Scientist: This site on a STAS domain-containing protein is mostly helical, with hydrophobic side chains lying beside positively charged ones. How does a nanobody cover the first kind without stranding the second away from water?

The target sequence: MNVSPVVQQEENGVHIVSFQHDQQGQANADLVLTYFANEFLPGTAGHRRLVIDLTGVLSLNSASLGPLVQKLREMHDLDGHLALTGVTSPALKEIFALTRFDKVFPIYATRAEAIAAVRGPANAK

The starting nanobody: QVQLVESGGGSVQAGGSLRLSCVASGDISSVQQYGWFRQAPGKEREGVAALFLAVDKTYYADSVKGRFTVSLDNAKNTVYLQMNSLKPEDTALYYCAALVFGGSLSDALGFKFYWGQGTQVTVSA

Co-folded model of the target and the binder:
């Protein structure tokens, strides 16, 4: 059976989205693109605490960045919190830097840090 | 297509103030970010300030933080950069920029910066 590349978990009231990896530790680029384009926004609707773990995602394009930015807006409207982690590939870091979205998305080095950040009452940077 | 026209540059003594304007026109409903960049002779272009429209957040380079303010007048589609306490090292050609998400499936990145022609700021000691 084909299985969605996305892994969804709940941890301490935080909804976590991550991706299955191949033998090289990489997420399938086409499946990631399809997920963000078609499934991400409806599948994460209503969650006030959301972590997106991009570990294994080597690059993104507008079909993925657009939904991510729209989720930020949705979280603002919900008085919710979004954090990213797993922004580790050089290409992915460059896309965030070029768009300057690294100044807007809260990005953390580890999943544990991202979870703590969206659960915390205080420190929205 | 987005068109950006800067104005308000000029010469001023150190400690003075200037206000730059940038009138945006064209397909501006999809603009995600307005920003100001500057380039001094013989140096690389650097980001000075940004306004992230989806989340109502601003960013400033450390060298200008506390002295410069970016704002947007939606009724006039005009981006401003208020520059106070100007220093000779602020001398540069200042560019307005707009980041737009493209809807085109043929665009691998799916975003594009549009740039104005620039307006010169010269700060004398």

Colleague: All the structures and binding effects here are computed, not measured. Numbering is sequential along each chain, rather than by an antibody scheme. Every step changes binder residues in the template, the best design so far.

Scientist: What does A108→S with L109→G do in CDR3? A108 grazes target N61, and the L109 backbone hydrogen-bonds to that of target S62.

Colleague: The pair ranks higher and becomes the template. G109 keeps the backbone bond, S108 has no lasting contact, and binder F111 now lies against target N61, S62 and I95. The loop may settle differently, though neither change can be credited alone.

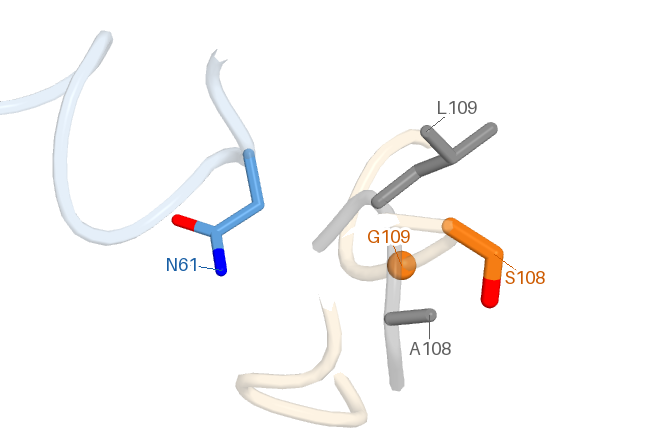
L109→G and A108→S near target N61, with old side chains gray, new ones orange and target residues blue. Each close-up shows one of several predicted models, with close polar atoms joined by dashes; the discussion ignores those that don't recur across predictions.

Scientist: And Y59→R with S106→I? Y59 in CDR2 rests on target R100 and K103, while S106 in CDR3 has no stable contact.

Colleague: Predicted affinity decreases sharply, so the template stays. R59 hydrogen-bonds to the backbone of target K103 and touches K103 and V104, but leaves R100. I106 finds no partner. A positive charge may be unwelcome beside these basic residues.

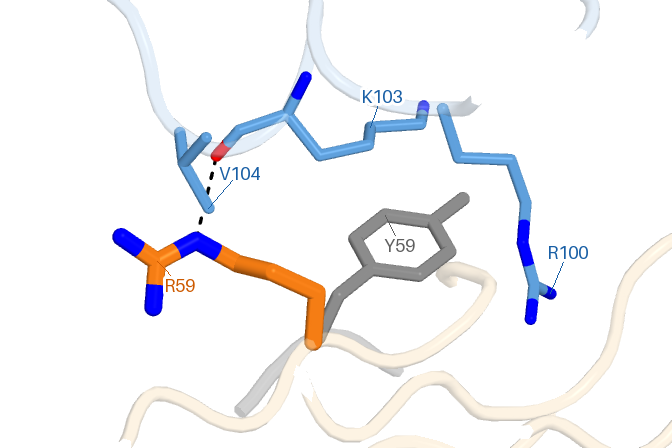
Y59→R with target R100, K103 and V104.

Scientist: What about A50→Q, K57→R and G110→E? In CDR2, A50 brushes target R100 and K57 holds nothing. The G110 backbone in CDR3 hydrogen-bonds to target S62.

Colleague: That ranks far lower and is dropped. No reliable binding arrangement emerges, so the new contacts are unknown. Larger side chains might crowd positions 50 and 110.

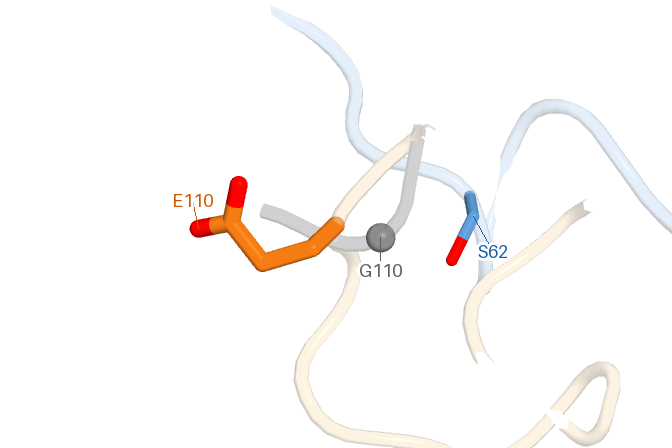
G110→E with target S62.

Scientist: Consider F52→S, F101→M and L105→K. F52 in CDR2 touches target R100, F101 and V104. In CDR3, the binder's own F101 meets target S62, L65, G66 and F101, and L105 skims target L33, N61 and A63.

Colleague: These are predicted to weaken binding greatly and are not kept. The binder cannot be placed with confidence. Removing both aromatic rings plausibly costs hydrophobic packing.

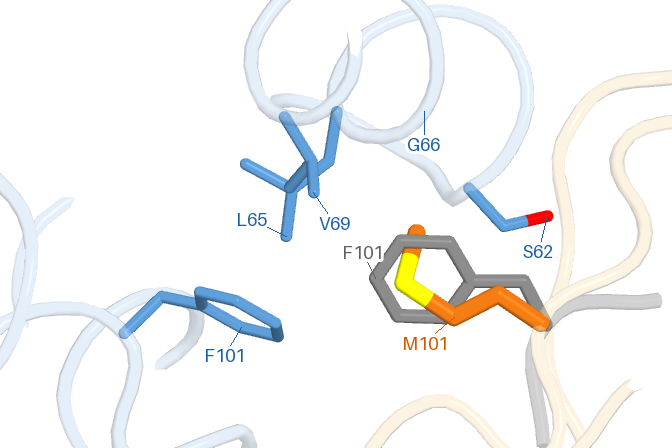
F101→M, overlaid on the template's pose, with target S62, L65, G66, V69 and F101.

Scientist: How about S29→F and G35→D in CDR1, where neither old residue steadily touches the target?

Colleague: The variant ranks lower, and the template stands. D35 forms a salt bridge with target R100 and F29 stays free, while binder F113 loses its packing against target L98. That loss, or an exposed phenylalanine, may outweigh the charge pairing.

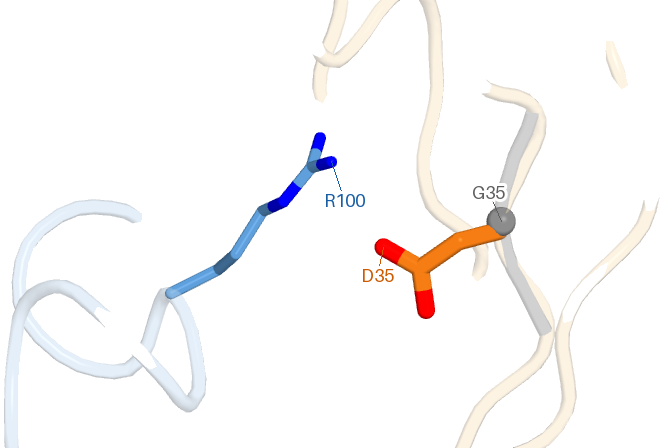
G35→D with target R100.

Scientist: Suppose the changes are Y59→I, L99→R and S106→P. Y59 lies against target R100 and K103, L99 in CDR3 against target T99, and S106 is unengaged.

Colleague: That design is predicted to bind much worse and is set aside. Its placement is uncertain. Arginine may bring charge into a snug contact, and proline could distort the loop, but these effects cannot be separated from losing the tyrosine.

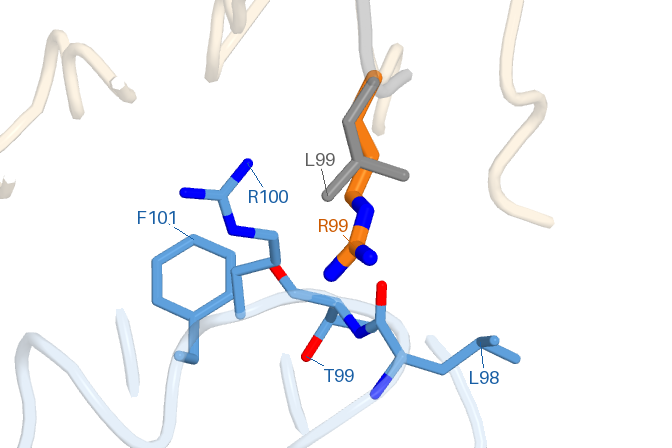
L99→R, overlaid on the template's pose, with target L98, T99, R100 and F101.

Scientist: What follows from G35→D, T58→A and F101→L? G35 and CDR2's T58 lack stable contacts, while binder F101 covers target S62, L65, G66 and F101.

Colleague: Predicted affinity increases, and all three enter the template. L101 sits against target L65, V69 and F101. D35 only grazes target R100, and A58 has no partner. Binder A54 gains contact with target R73, binder L99 with target F101, and binder F111 with target L98. Meanwhile binder F52 leaves target F101, and binder G109 and G110 lose their hydrogen bonds to target S62. The smaller leucine may let the interface reseat, although this step does not isolate it.

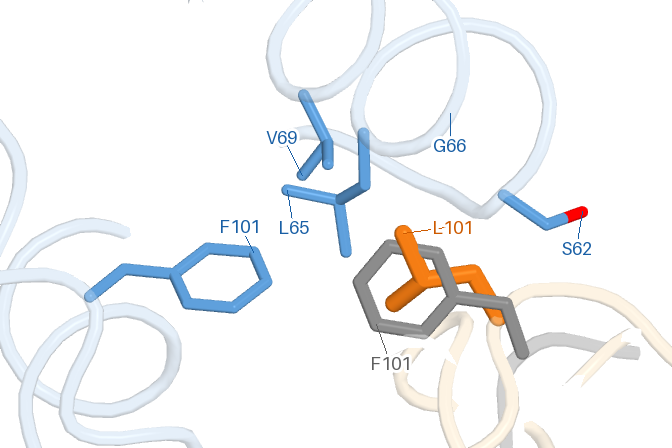
F101→L with target S62, L65, G66, V69 and F101.

Scientist: And Q33→K, L99→Q and G109→I? Q33 in CDR1 hydrogen-bonds to the backbone of target T99, L99 touches target T99 and F101, and G109 brushes target L60, L65 and I95.

Colleague: The combination ranks far lower and is discarded. With no dependable model of the complex, I can only infer that disturbing the hydrogen bond and making a hydrophobic contact polar could be costly.

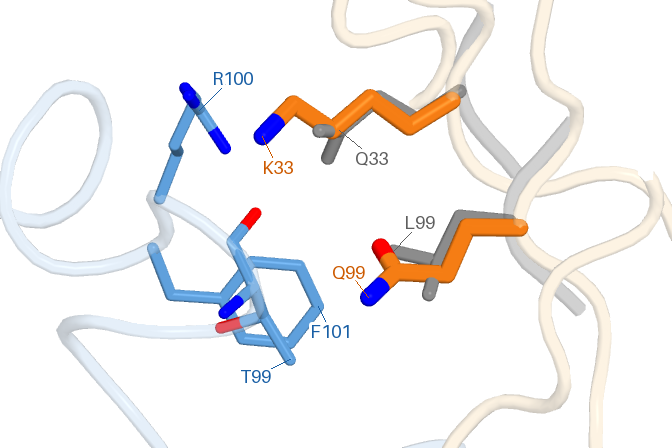
L99→Q and Q33→K, overlaid on the template's pose, with target T99, R100 and F101.

Scientist: Take A54→T, G109→L and F113→I. A54 in CDR2 meets target R73, G109 has those same light contacts, and F113 in CDR3 skims target L98.

Colleague: Predicted affinity decreases steeply, so none is retained. The binding arrangement is unresolved. Leucine at 109 is compatible with the starting interface, so the trouble may lie in its new context or in the branched side chains at 54 and 113.

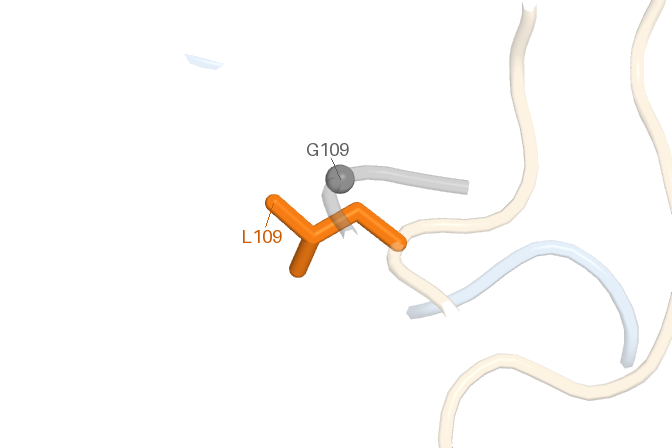
G109→L, overlaid on the template's pose, with no target residue near enough to draw.

Scientist: What of I28→T, V31→I and Q32→D in CDR1? Only Q32 reaches the target, lightly, at V69 and R73.

Colleague: The variant ranks about the same, leaving the template as it is. None of the new residues makes a lasting contact, which suggests these positions are peripheral.

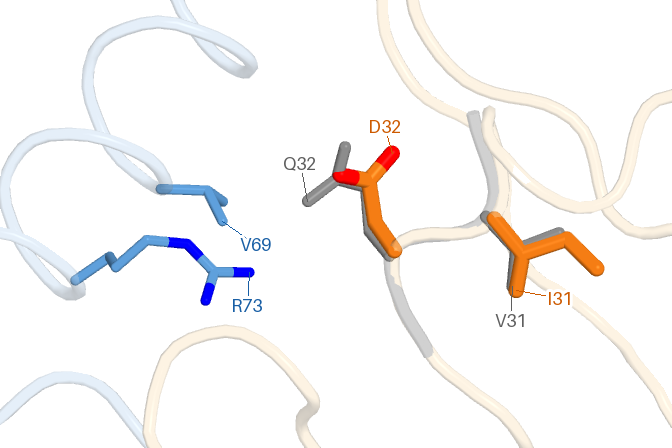
Q32→D and V31→I with target V69 and R73.

Scientist: How do F52→W and V55→I fare in CDR2? F52 now rests on target R100, K103 and V104, and V55 on target L72 and H76.

Colleague: They are predicted to weaken binding greatly and are left out. No trustworthy placement emerges. Both add bulk, perhaps more than these contacts can accommodate.

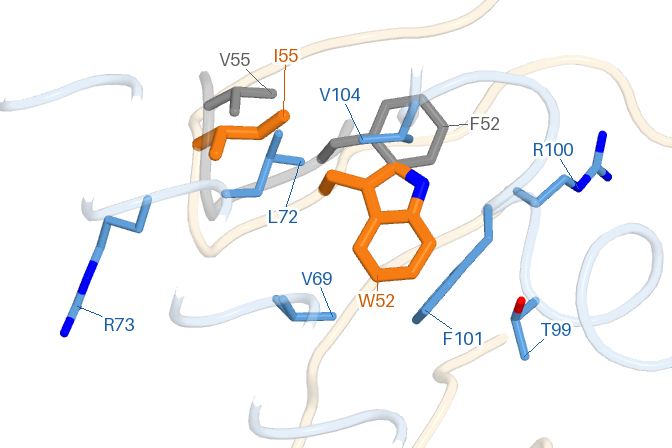
F52→W and V55→I, overlaid on the template's pose, with target residues including L72, R100, F101 and V104.

Scientist: And A54→W with L101→F? A54 touches target R73, and L101 touches target L65, V69 and F101.

Colleague: This ranks far lower, so the template holds. The complex is too uncertain to read contacts from, but tryptophan may not fit where alanine sits against the helix, and the phenylalanine may contribute.

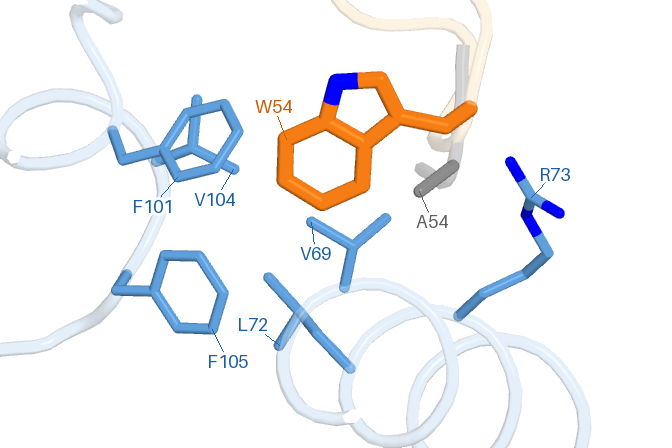
A54→W, overlaid on the template's pose, with target residues including V69, L72 and R73.

Scientist: What if L101→F comes with S108→A and K112→E? L101 has the same hydrophobic partners, and the other two, also in CDR3, have no steady ones.

Colleague: The design is predicted to bind much worse and is not adopted. Binder F101 touches target L65, G66, V69 and F101, A108 and E112 remain free, and binder framework residue F37 loses contact with target R100. The ring may shift the binder, but the contacts do not clearly explain so large a drop.

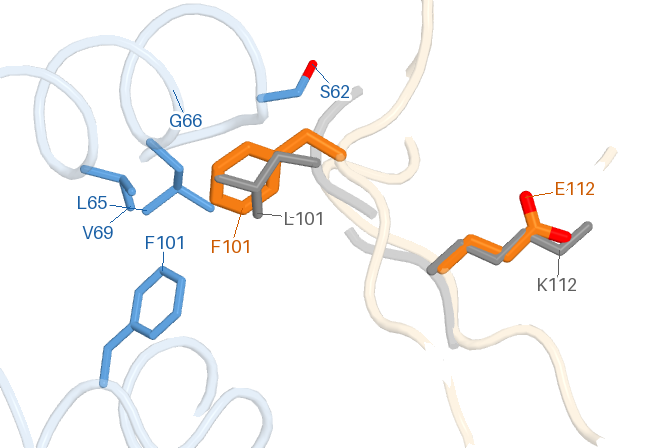
L101→F and K112→E with target S62, L65, G66, V69 and F101.

Scientist: What happens with L105→S and F113→W? L105 has no stable contact in this template, and F113 just reaches target L98.

Colleague: Together they are predicted to strengthen binding, and both join the template. W113 hydrogen-bonds to the backbone of target L98 and lies against target T99 and R100. S105 is unengaged, and binder L101 loses target V69. Tryptophan offers a broader ring and an NH donor that phenylalanine lacks, a plausible explanation, though S105 may also matter.

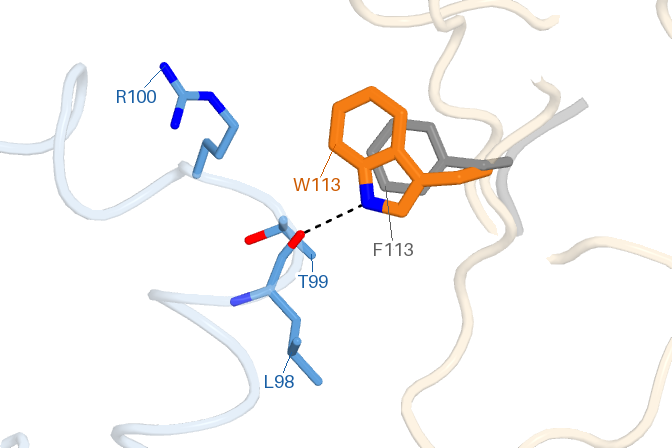
F113→W with target L98, T99 and R100.

Scientist: And D35→G with F52→I? D35 now forms a salt bridge with target R100, and F52 touches target V104.

Colleague: Predicted affinity decreases greatly, and the template is unchanged. I52 still meets target V104, but G35 makes no contact. Losing the salt bridge is a likely cause, possibly along with losing the ring.

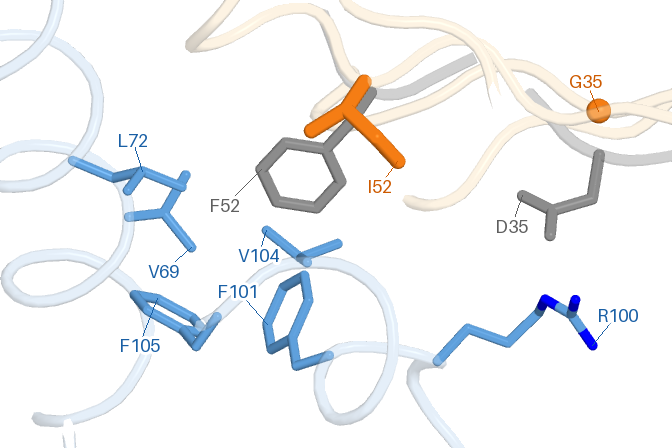
F52→I and D35→G with target residues including R100, F101 and V104.

Scientist: Which design is best overall?

Colleague: The one carrying G35→D, T58→A, F101→L, L105→S, A108→S, L109→G and F113→W. It ranks far higher than the start, and its interface is predicted with confidence.

Its sequence: QVQLVESGGGSVQAGGSLRLSCVASGDISSVQQYDWFRQAPGKEREGVAALFLAVDKAYYADSVKGRFTVSLDNAKNTVYLQMNSLKPEDTALYYCAALVLGGSSSDSGGFKWYWGQGTQVTVSA

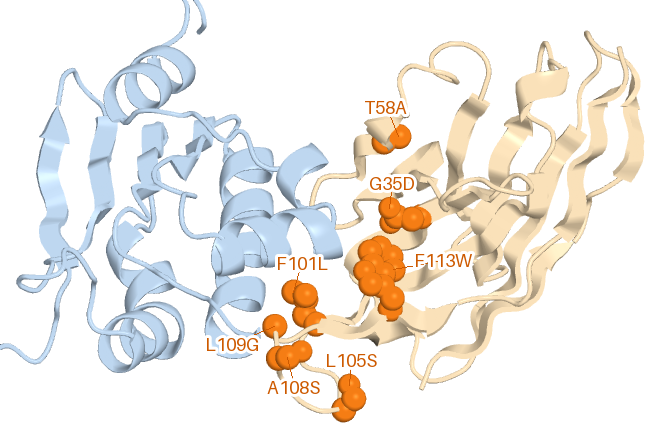
The whole final complex, with the target pale blue, the binder pale orange and side chains that differ from the start as orange spheres.

Scientist: So what does this target want from a binder?

Colleague: The predictions favor a close grip on target L98 through F101. Binder Q33 and W113 hydrogen-bond to that stretch's backbone, while hydrophobic L99 and F111 pack against it. Target R100 receives an acidic partner, binder D35, and aromatic neighbors, binder F37 and W113.

Around that center, they favor binder leucine 101 against target L65 and F101, aromatic F52 and Y59 against target V104 and K103 respectively, and compact A54 and V55 along target L72, R73 and H76.

They disfavor combinations that add bulk at binder positions 52, 54 or 55, put positive charge at 33, 59 or 99, or strip the ring from 52. Because the changes come in groups, each single-position preference remains an inference.